Side-chain replacements in a nanobody against ribosomal protein bL9

The site poses a problem of mixed chemistry. Its strands, loops and helices put hydrocarbon and aromatic side chains next to charges of both signs, so a binder has to cover the greasy patches without stranding polar groups. The target is large ribosomal subunit protein bL9 from Candidatus Terrybacteria, possibly a single domain of it. All structures and binding effects here are model predictions, and none is an experimental finding.

Target sequence: MRVILLTDVSDVGKQWEVHDVSDGYARNVLIPRGLAAIAAEAHMKQAEQARQQLAQQEEEELRKVQELASAIDGFEVVIRARTNPNGDLYAAVTPRQIADVLAKEGHEVPLRALGLPEPVKHIGEYPVMVTLDHGLEAQLKLIVEEEPESSSPEESRPDSS

Starting nanobody: QVQLVESGGGSVQAGGSLRLSCAASGYTYLIVAMAWFRQAPGKGDERVAVINTESGGTNYADSVKGRFTISQDNAKNTVYLQMNSLKPEDTALYYCASLRYVAEDKFRPNWGQGTQVTVSS

Folding the sequences together gives this model.
């Protein structure tokens, strides 16, 4: 039986992979436990009738993701933030802040696609992996800089070490 | 194309409950499964729960078993995540995925934008 894995399954494969397994294993273990779904065309009869439309839509989706990946690969996202004298940020840079900068430049990137393996709490430059649909990836550069003096709030904020 | 819209995120104190929803639209008859994932700062993506939309079979991450429940509506276009006994460790961006048929032996995940869940002690 052809199945698509919904999770990683030891000795079978990783999620989203299509595999052949015994009918008994599929029917009695994988499917009832939410580990797999049937990949047989018989369940996709309506989808087969629309096959040309699906292929066209898949091609258009791939083209859009390729254009986005190309547009953002190597893109420099500059975030200016308030710091202490050591360059430590008062709050970590969030994926939303990165996505907002990209959106302002006309690039719609979902928050889940922005890979920040650790919170960014210091000024500096950081590679950010962007995981897009269709298995496409891009890498942008996050540049975290100290906020310029001219944009600082004026009074009430004492300098302290 | 399948479009996913999450809702129900927010802030709650430890021990509290939230219910997330994920509504699917477009070519929903191509969906074979739906899932909830979460991403916490400094951690990779975690698949929290999944449902086979035809069989109703479910699977959960060990970290949420007994506390979280995935379910679907009668039309199988909306899935829910009931989150009980919430802990600060459950704080994450929660996002929905659907797995759709594309072509012979080819399936594609579609992703929602995500909804933030924050659990304070």
């Amino acid at each position: 039986m052809r199945v698509i894995l919904l999770t990683d399954v030891s000795d079978v494969g990783k999620q989203w992979e299509v595999h052949d397994v015994s009918d008994g294993y599929a029917r009695n273990v994988l499917i009832p436990r939410g580990l797999a779904a049937i990949a047989a065309e018989a369940h996709m009869k309506q989808a087969e009738q629309a096959r040309q439309q699906l292929a066209q839509q898949e091609e258009e989706e791939l083209r859009k993701v390729q254009e986005l990946a190309s547009a953002i690969d190597g893109f420099e996202v500059v975030i200016r933030a308030r710091t202490n004298p050591n360059g430590d940020l008062y709050a970590a840079v969030t994926p939303r802040q990165i996505a907002d900068v990209l959106a302002k430049e006309g690039h719609e990137v979902p928050l889940r696609a922005l890979g920040l393996p650790e919170p960014v709490k210091h000024i500096g430059e950081y590679p950010v992996m962007v995981t897009l649909d269709h298995g496409l990836e891009a890498q942008l550069k996050l540049i975290v800089e100290e906020e310029p003096e001219s944009s600082s709030p004026e009074e009430s904020r004492p300098d302290s070490s | 194309q399948v479009q996913l819209v999450e809702s129900g995120g927010g802030s709650v104190q430890a021990g509290g409950s939230l219910r997330l929803s994920c509504a699917a639209s477009g070519y929903t008859y191509l969906i074979v499964a739906m899932a909830w994932f979460r991403q916490a700062p400094g951690k990779g993506d975690e698949r929290v729960a999944v449902i086979n939309t035809e069989s109703g079979g479910t699977n959960y991450a060990d970290s949420v078993k007994g506390r979280f429940t995935i379910s679907q509506d009668n039309a199988k276009n909306t899935v829910y995540l009931q989150m009980n006994s919430l802990k600060p460790e459950d704080t994450a961006l929660y996002y929905c995925a659907s797995l759709r048929y594309v072509a012979e032996d080819k399936f594609r995940p579609n992703w929602g934008q995500g909804t933030q869940v924050t659990v304070s002690s």

Numbering runs sequentially along each chain and follows no antibody scheme. Each design makes replacements in the parent, the best nanobody so far, and is compared with it.

The first design is Y29F/G57S. Tyr29 in CDR1 rests against target Gln46, while Gly57 in CDR2 only grazes target Ile31, Pro32 and Gly34. Predicted binding is about the same, and the parent stays. Phe29 keeps target Gln46 and adds Ala47, and Ser57 meets target Pro32 and hydrogen bonds to the Ile31 backbone. The added contacts bring no evident net benefit.

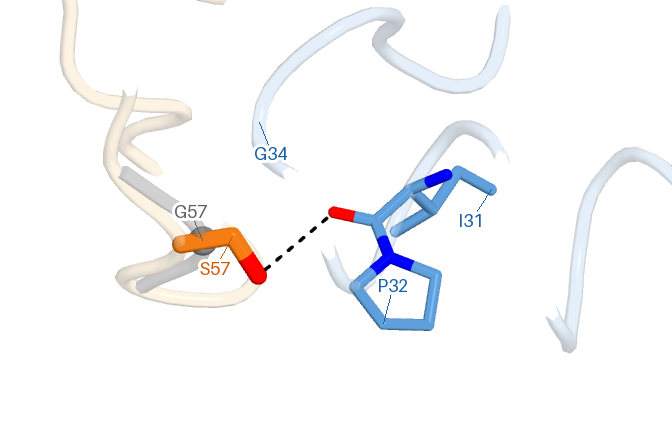
G57S beside target Ile31, Pro32 and Gly34, with the old side chain gray, the new one orange and target residues blue. Each close-up shows one of several predicted models, with close polar atoms joined by dashes; a bond that most other predictions lack is treated as absent in the text.

L30E puts an acid in CDR1, where Leu30 lies against target Ala47 and Leu54. The design is a poorer predicted binder. Glu30 shifts to target Met44 and Gln46 and hydrogen bonds to the backbone of Met44 and Lys45, while binder Tyr29 loses its contact. Those bonds probably fail to repay the lost hydrophobic contact and the cost of stripping water from a carboxylate.

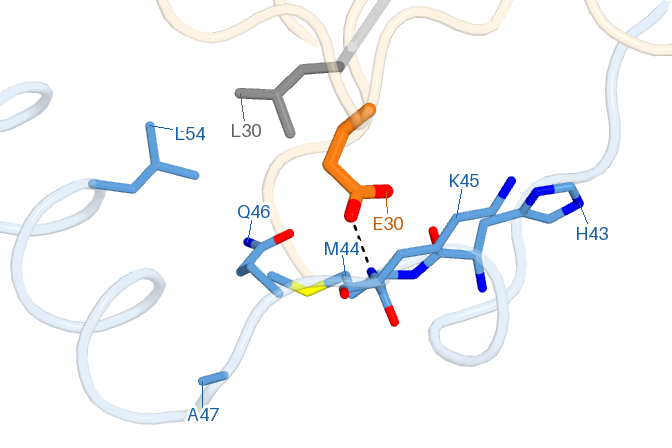
L30E with target His43, Met44, Lys45, Gln46, Ala47 and Leu54.

L99N/R108K alters CDR3. Leu99 sits against target Ile4 and Trp16, and Arg108 touches target His134 and forms a salt bridge with Glu58. The pair is predicted to be advantageous, and this design becomes the parent. Asn99 retains only target Trp16, which Lys108 just brushes, and the salt bridge is gone. Elsewhere, binder Gln1 gains target Leu54, and binder Tyr27 gains target Ala50 and Leu54. The nanobody may be settling better against that helix, though this design alone cannot divide the credit.

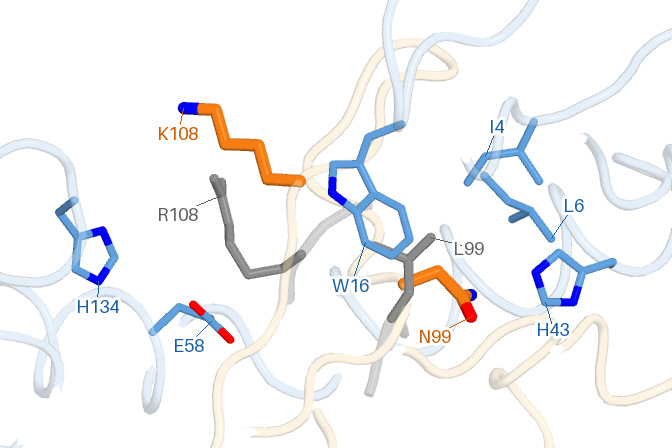
L99N/R108K with target Ile4, Leu6, Trp16, His43, Glu58 and His134.

V102A trims a CDR3 valine that now only skims target Arg51. The result is a much poorer predicted binder. Ala102 lies faintly against target Glu58, and neighbouring binder Tyr101 loses target Glu48 and Arg51, including its hydrogen bond to the glutamate. The valine may matter more for shaping the loop than for its own contact.

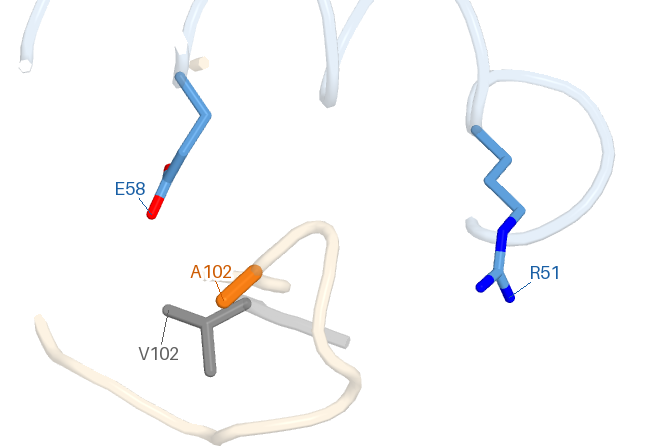
V102A with target Arg51 and Glu58.

In T58Y, the CDR2 threonine being replaced has only glancing contact with target Pro32, Arg33 and Gly34. The replacement is predicted to be tolerated, without displacing the parent. Tyr58 is just as loosely engaged, and binder Asn59 loses target Thr7 and Gly34. The ring apparently finds no surface to cover.

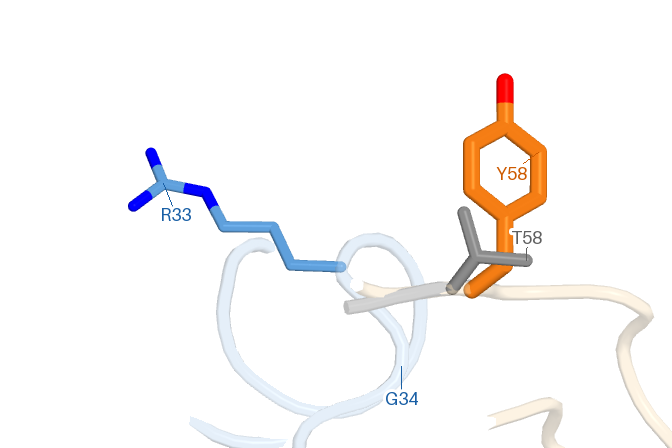
T58Y with target Arg33 and Gly34.

K108R restores the starting arginine in place of a lysine that lightly touches target Trp16. It is predicted to be severely damaging. Arg108 remakes the salt bridge to target Glu58, but binder Tyr101 and Ala103 both lose target Arg51. This isolates lysine as important alongside Asn99, and suggests that the salt bridge comes with a less favorable placement of CDR3.

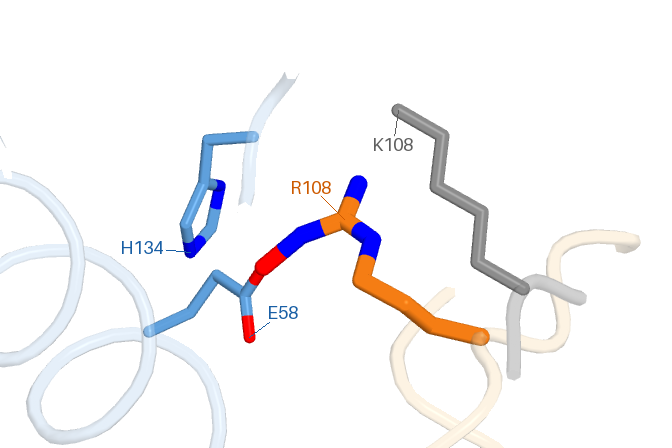
K108R with target Glu58 and His134.

T58V/N99S replaces Thr58, at the fringe of the target loop around Arg33, and Asn99, which leans on target Trp16. This design is a far poorer predicted binder. Val58 stays peripheral and Ser99 still reaches the tryptophan, yet binder Tyr101 loses its packing against target Glu48 and Arg51. Since position 58 accepts tyrosine, suspicion falls on the serine, but the replacements are not separated.

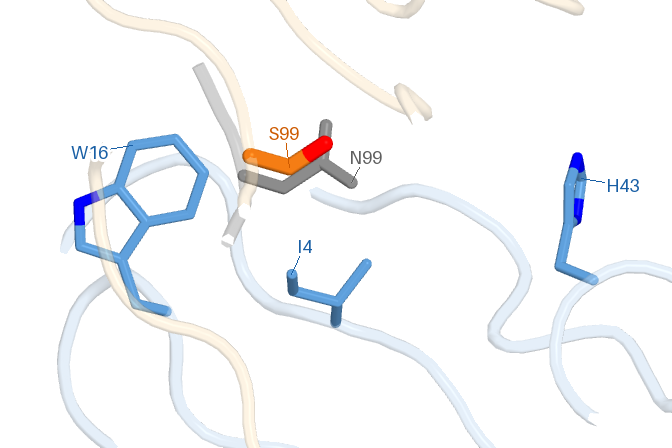
N99S with target Ile4, Trp16 and His43.

A33G removes a CDR1 methyl group that presses against target Leu6. The design is a better predicted binder and becomes the parent, carrying Asn99 and Lys108 with it. Gly33 only grazes target Leu6 and Trp16, but binder Asn52 now reaches that leucine. Binder Arg47 gains a salt bridge to target Asp8, and binder Tyr27 a hydrogen bond to target Gln53. Losing the methyl plausibly lets the surrounding residues seat more closely.

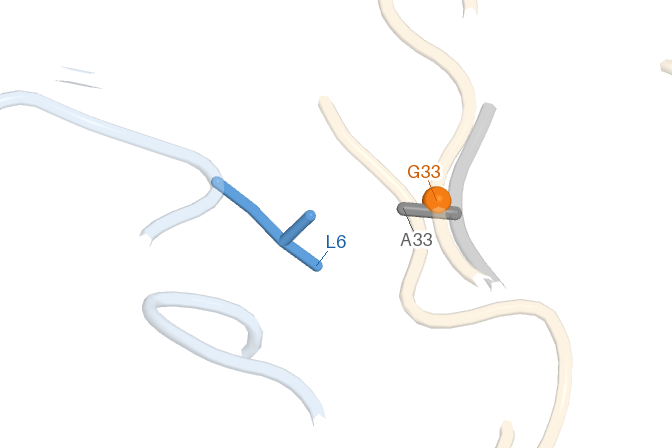
A33G with target Leu6.

Y27F/D105L removes polar groups from CDR1 and CDR3. Tyr27 covers target Ala50 and Leu54 and hydrogen bonds to Gln53, while Asp105 touches target Met44 and pairs with the charge of Arg2. The combination is predicted to be damaging. Phe27 and Leu105 keep the same neighbours but can form neither the hydrogen bond nor the salt bridge. Either loss, or both, could account for the decline.

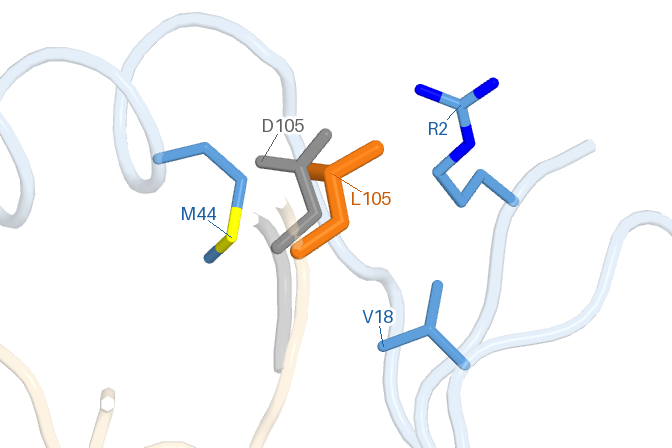
D105L with target Arg2, Val18 and Met44.

N99V puts a branched hydrocarbon where the CDR3 asparagine meets target Trp16. Predicted binding falls sharply. Val99 touches target Ile4 as well as Trp16, but the links from binder Arg47 to target Asp8 and from binder Asn52 to target Leu6 disappear. Extra hydrophobic contact here seems to come at the expense of the wider fit.

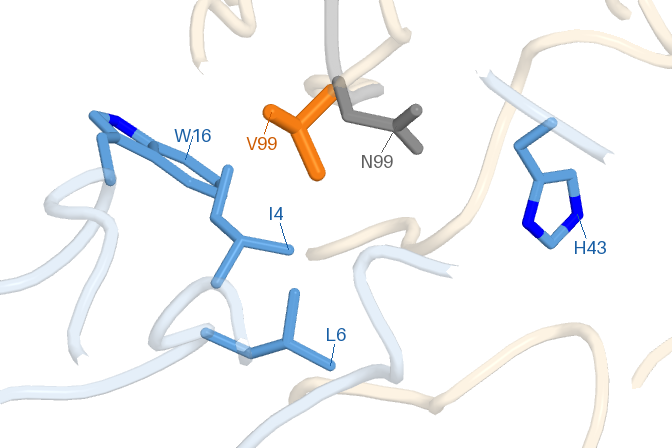
N99V with target Ile4, Leu6, Trp16 and His43.

N99L returns the starting leucine to the same spot against target Trp16. This too is a much poorer predicted binder. Leu99 regains target Ile4, while binder Asn52 loses target Leu6 and binder Tyr101 loses packing with target Glu48. Asparagine therefore matters in its own right in this parent. Its size and polar amide may together suit the space in a way that leucine, valine and probably the shorter serine do not.

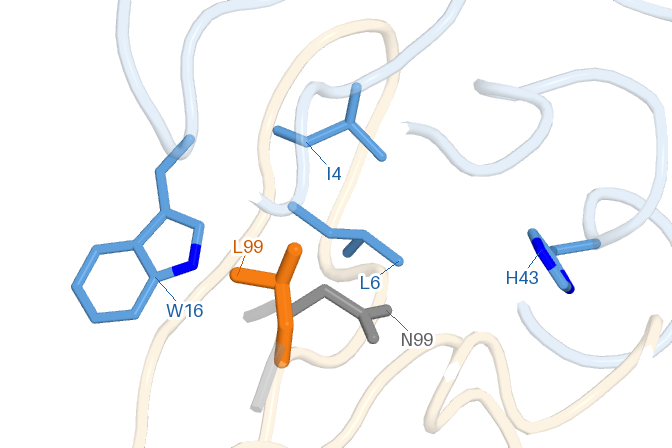
N99L with target Ile4, Leu6, Trp16 and His43.

V102L lengthens the CDR3 side chain that skims target Arg51. The replacement is predicted to be strongly damaging. Leu102 makes only a faint contact with target Glu58, and binder Leu30 loses target His43. These small changes do not explain so large a drop, although with the alanine result they suggest a narrow size preference.

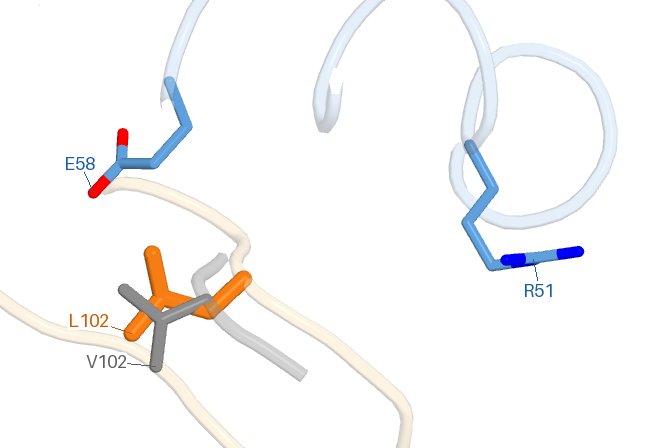
V102L with target Arg51 and Glu58.

K108F offers an aromatic ring in place of the lysine at the edge of target Trp16. The design is a far poorer predicted binder. The complex cannot be placed with confidence, so no new contacts can be assigned and the cause stays open. Proximity to a tryptophan is evidently no guarantee of useful ring stacking.

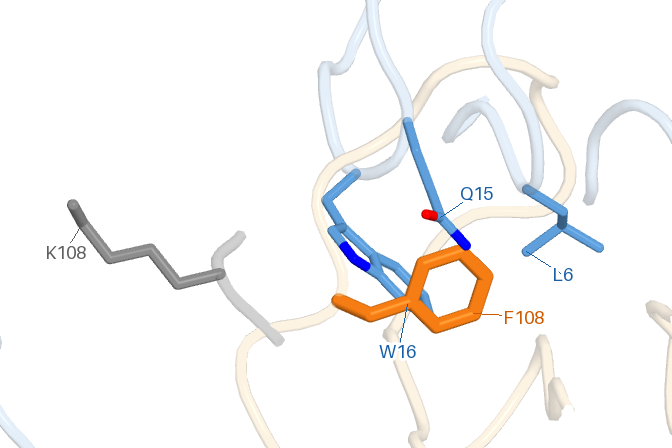
K108F laid onto the parent's pose, with target Leu6, Gln15 and Trp16.

A35S/Y101H changes Ala35 in CDR1, which just reaches target Gln15, and Tyr101 in CDR3, which spans target Met44, Ala47, Glu48 and Arg51 and hydrogen bonds to the glutamate. Together they are predicted to be very damaging. Ser35 gains a hydrogen bond to target Gln15, but His101 keeps only target Ala47, and binder Tyr27 loses its hold on the helix. The smaller ring is the likelier cause, though it is not tested alone.

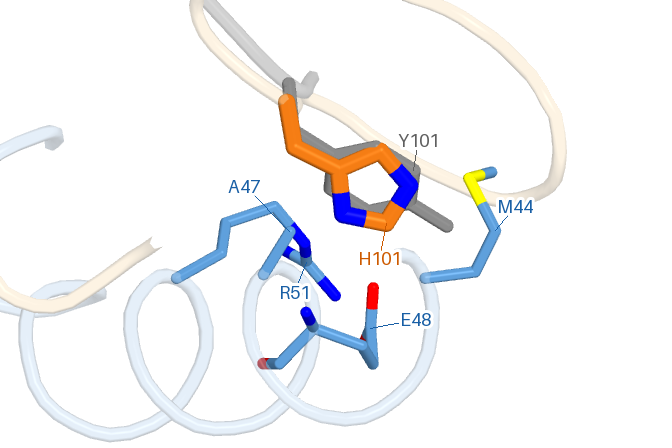
Y101H with target Met44, Ala47, Glu48 and Arg51.

V102P introduces a backbone-constraining ring at the valine near target Arg51. It gives a poorer predicted binder. Pro102 sits loosely by target Val18 and Met44, while binder Arg47 loses its salt bridge to target Asp8 and binder Asn52 loses target Leu6. With smaller, larger and cyclic residues all falling short, valine's particular shape may be what holds the loop in place.

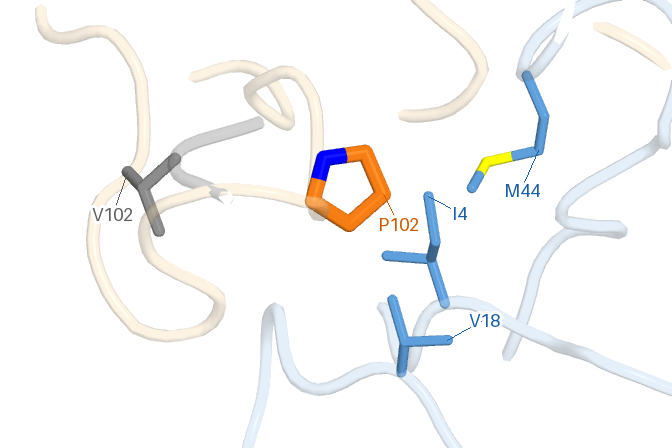
V102P with target Ile4, Val18 and Met44, the old binder laid onto the new pose.

D105E adds a methylene to the CDR3 acid that engages target Arg2 and Met44. Predicted binding is essentially unchanged, and the parent is kept. Glu105 preserves both the salt bridge and the methionine contact. Charge appears to count for more than exact length here, which is consistent with the decline of the design containing Leu105.

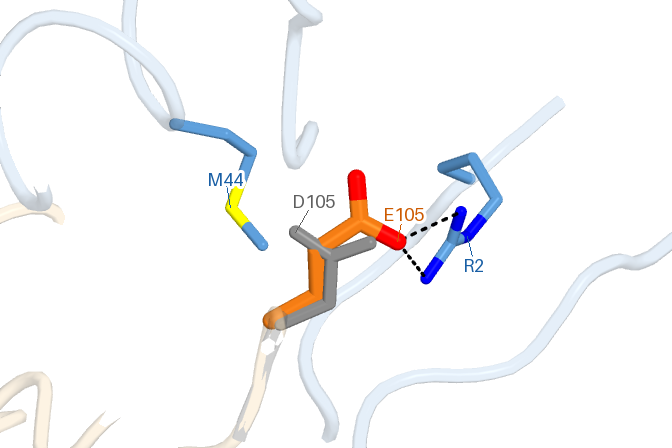
D105E with target Arg2 and Met44.

S98D places a charge in CDR3, where Ser98 has slight contact with target Trp16. Large damage to binding is predicted. Asp98 touches the tryptophan just as lightly and gains no charged partner on the target, while binder Tyr27 loses target Ala50, Gln53 and Leu54. An unpaired carboxylate may disturb the loop and, through it, the placement of CDR1.

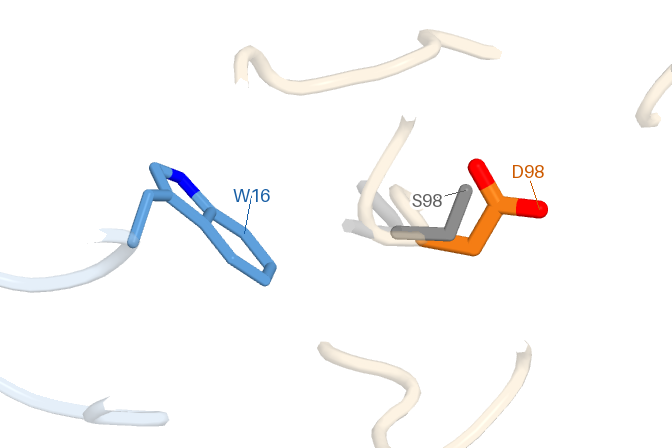
S98D with target Trp16.

G33W/S55M adds bulk at Gly33 in CDR1, close to target Leu6 and Trp16, and at Ser55 in CDR2, which brushes target Ile31. The outcome is a much poorer predicted binder. Trp33 contacts target Leu6 and Trp16 and Met55 contacts target Ile31 and Ile38, but binder Tyr27 again comes off the helix. A tryptophan acting as a wedge would fit the preference for glycine over alanine, although the methionine may share responsibility.

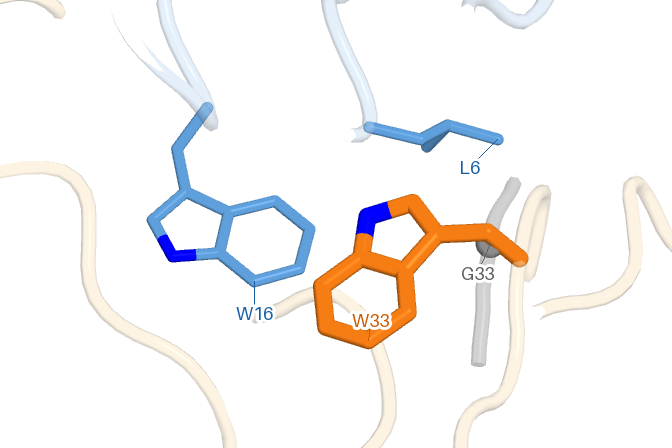
G33W with target Leu6 and Trp16.

The best design overall is A33G/L99N/R108K. It is a far better predicted binder than the starting nanobody, and its modelled interface is moderately confident.

Final nanobody: QVQLVESGGGSVQAGGSLRLSCAASGYTYLIVGMAWFRQAPGKGDERVAVINTESGGTNYADSVKGRFTISQDNAKNTVYLQMNSLKPEDTALYYCASNRYVAEDKFKPNWGQGTQVTVSS

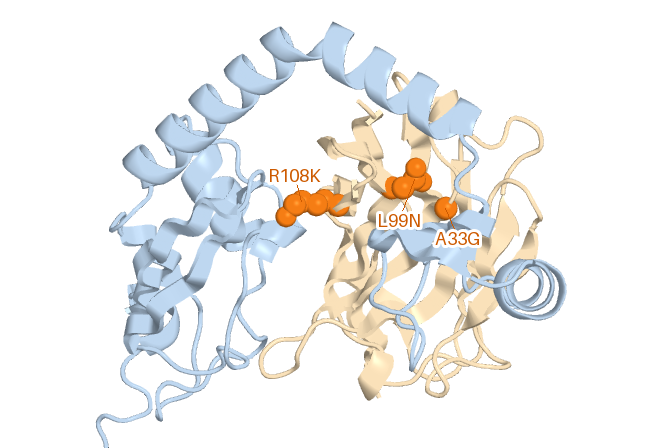
The whole final complex, with the target pale blue, the binder pale orange and side chains that differ from the start as orange spheres.

The predictions favor a binder that holds the target helix and the neighbouring strands together. Along the helix, from target His43 to Leu54, they favor a hydrophobic residue such as leucine at binder position 30 and tyrosines at 27 and 101, whose rings cover the surface while hydrogen bonds form with target Gln53 and Glu48. Binder position 105 suits either acid opposite target Arg2, and binder Arg47 pairs with target Asp8. Binder Phe107 covers target Ile4, Trp16, Val18 and Met44, binder Asn52 and Asn59 bond to the target backbone, and framework Leu93, Tyr95 and Trp111 meet target Arg112, though none of these is tested by replacement.

Near target Leu6 and Trp16, the predictions favor restraint: glycine at binder position 33, serine at 98, asparagine at 99 and lysine at 108, with valine retained at 102. Binder positions 29, 57 and 58 appear more forgiving. The changes to avoid are acids at 30 or 98, hydrocarbon at 99, arginine or phenylalanine at 108, and probably bulk at 33. A new local contact or salt bridge is generally a poor bargain in these models when it loosens binder Tyr27 or Tyr101 from the helix.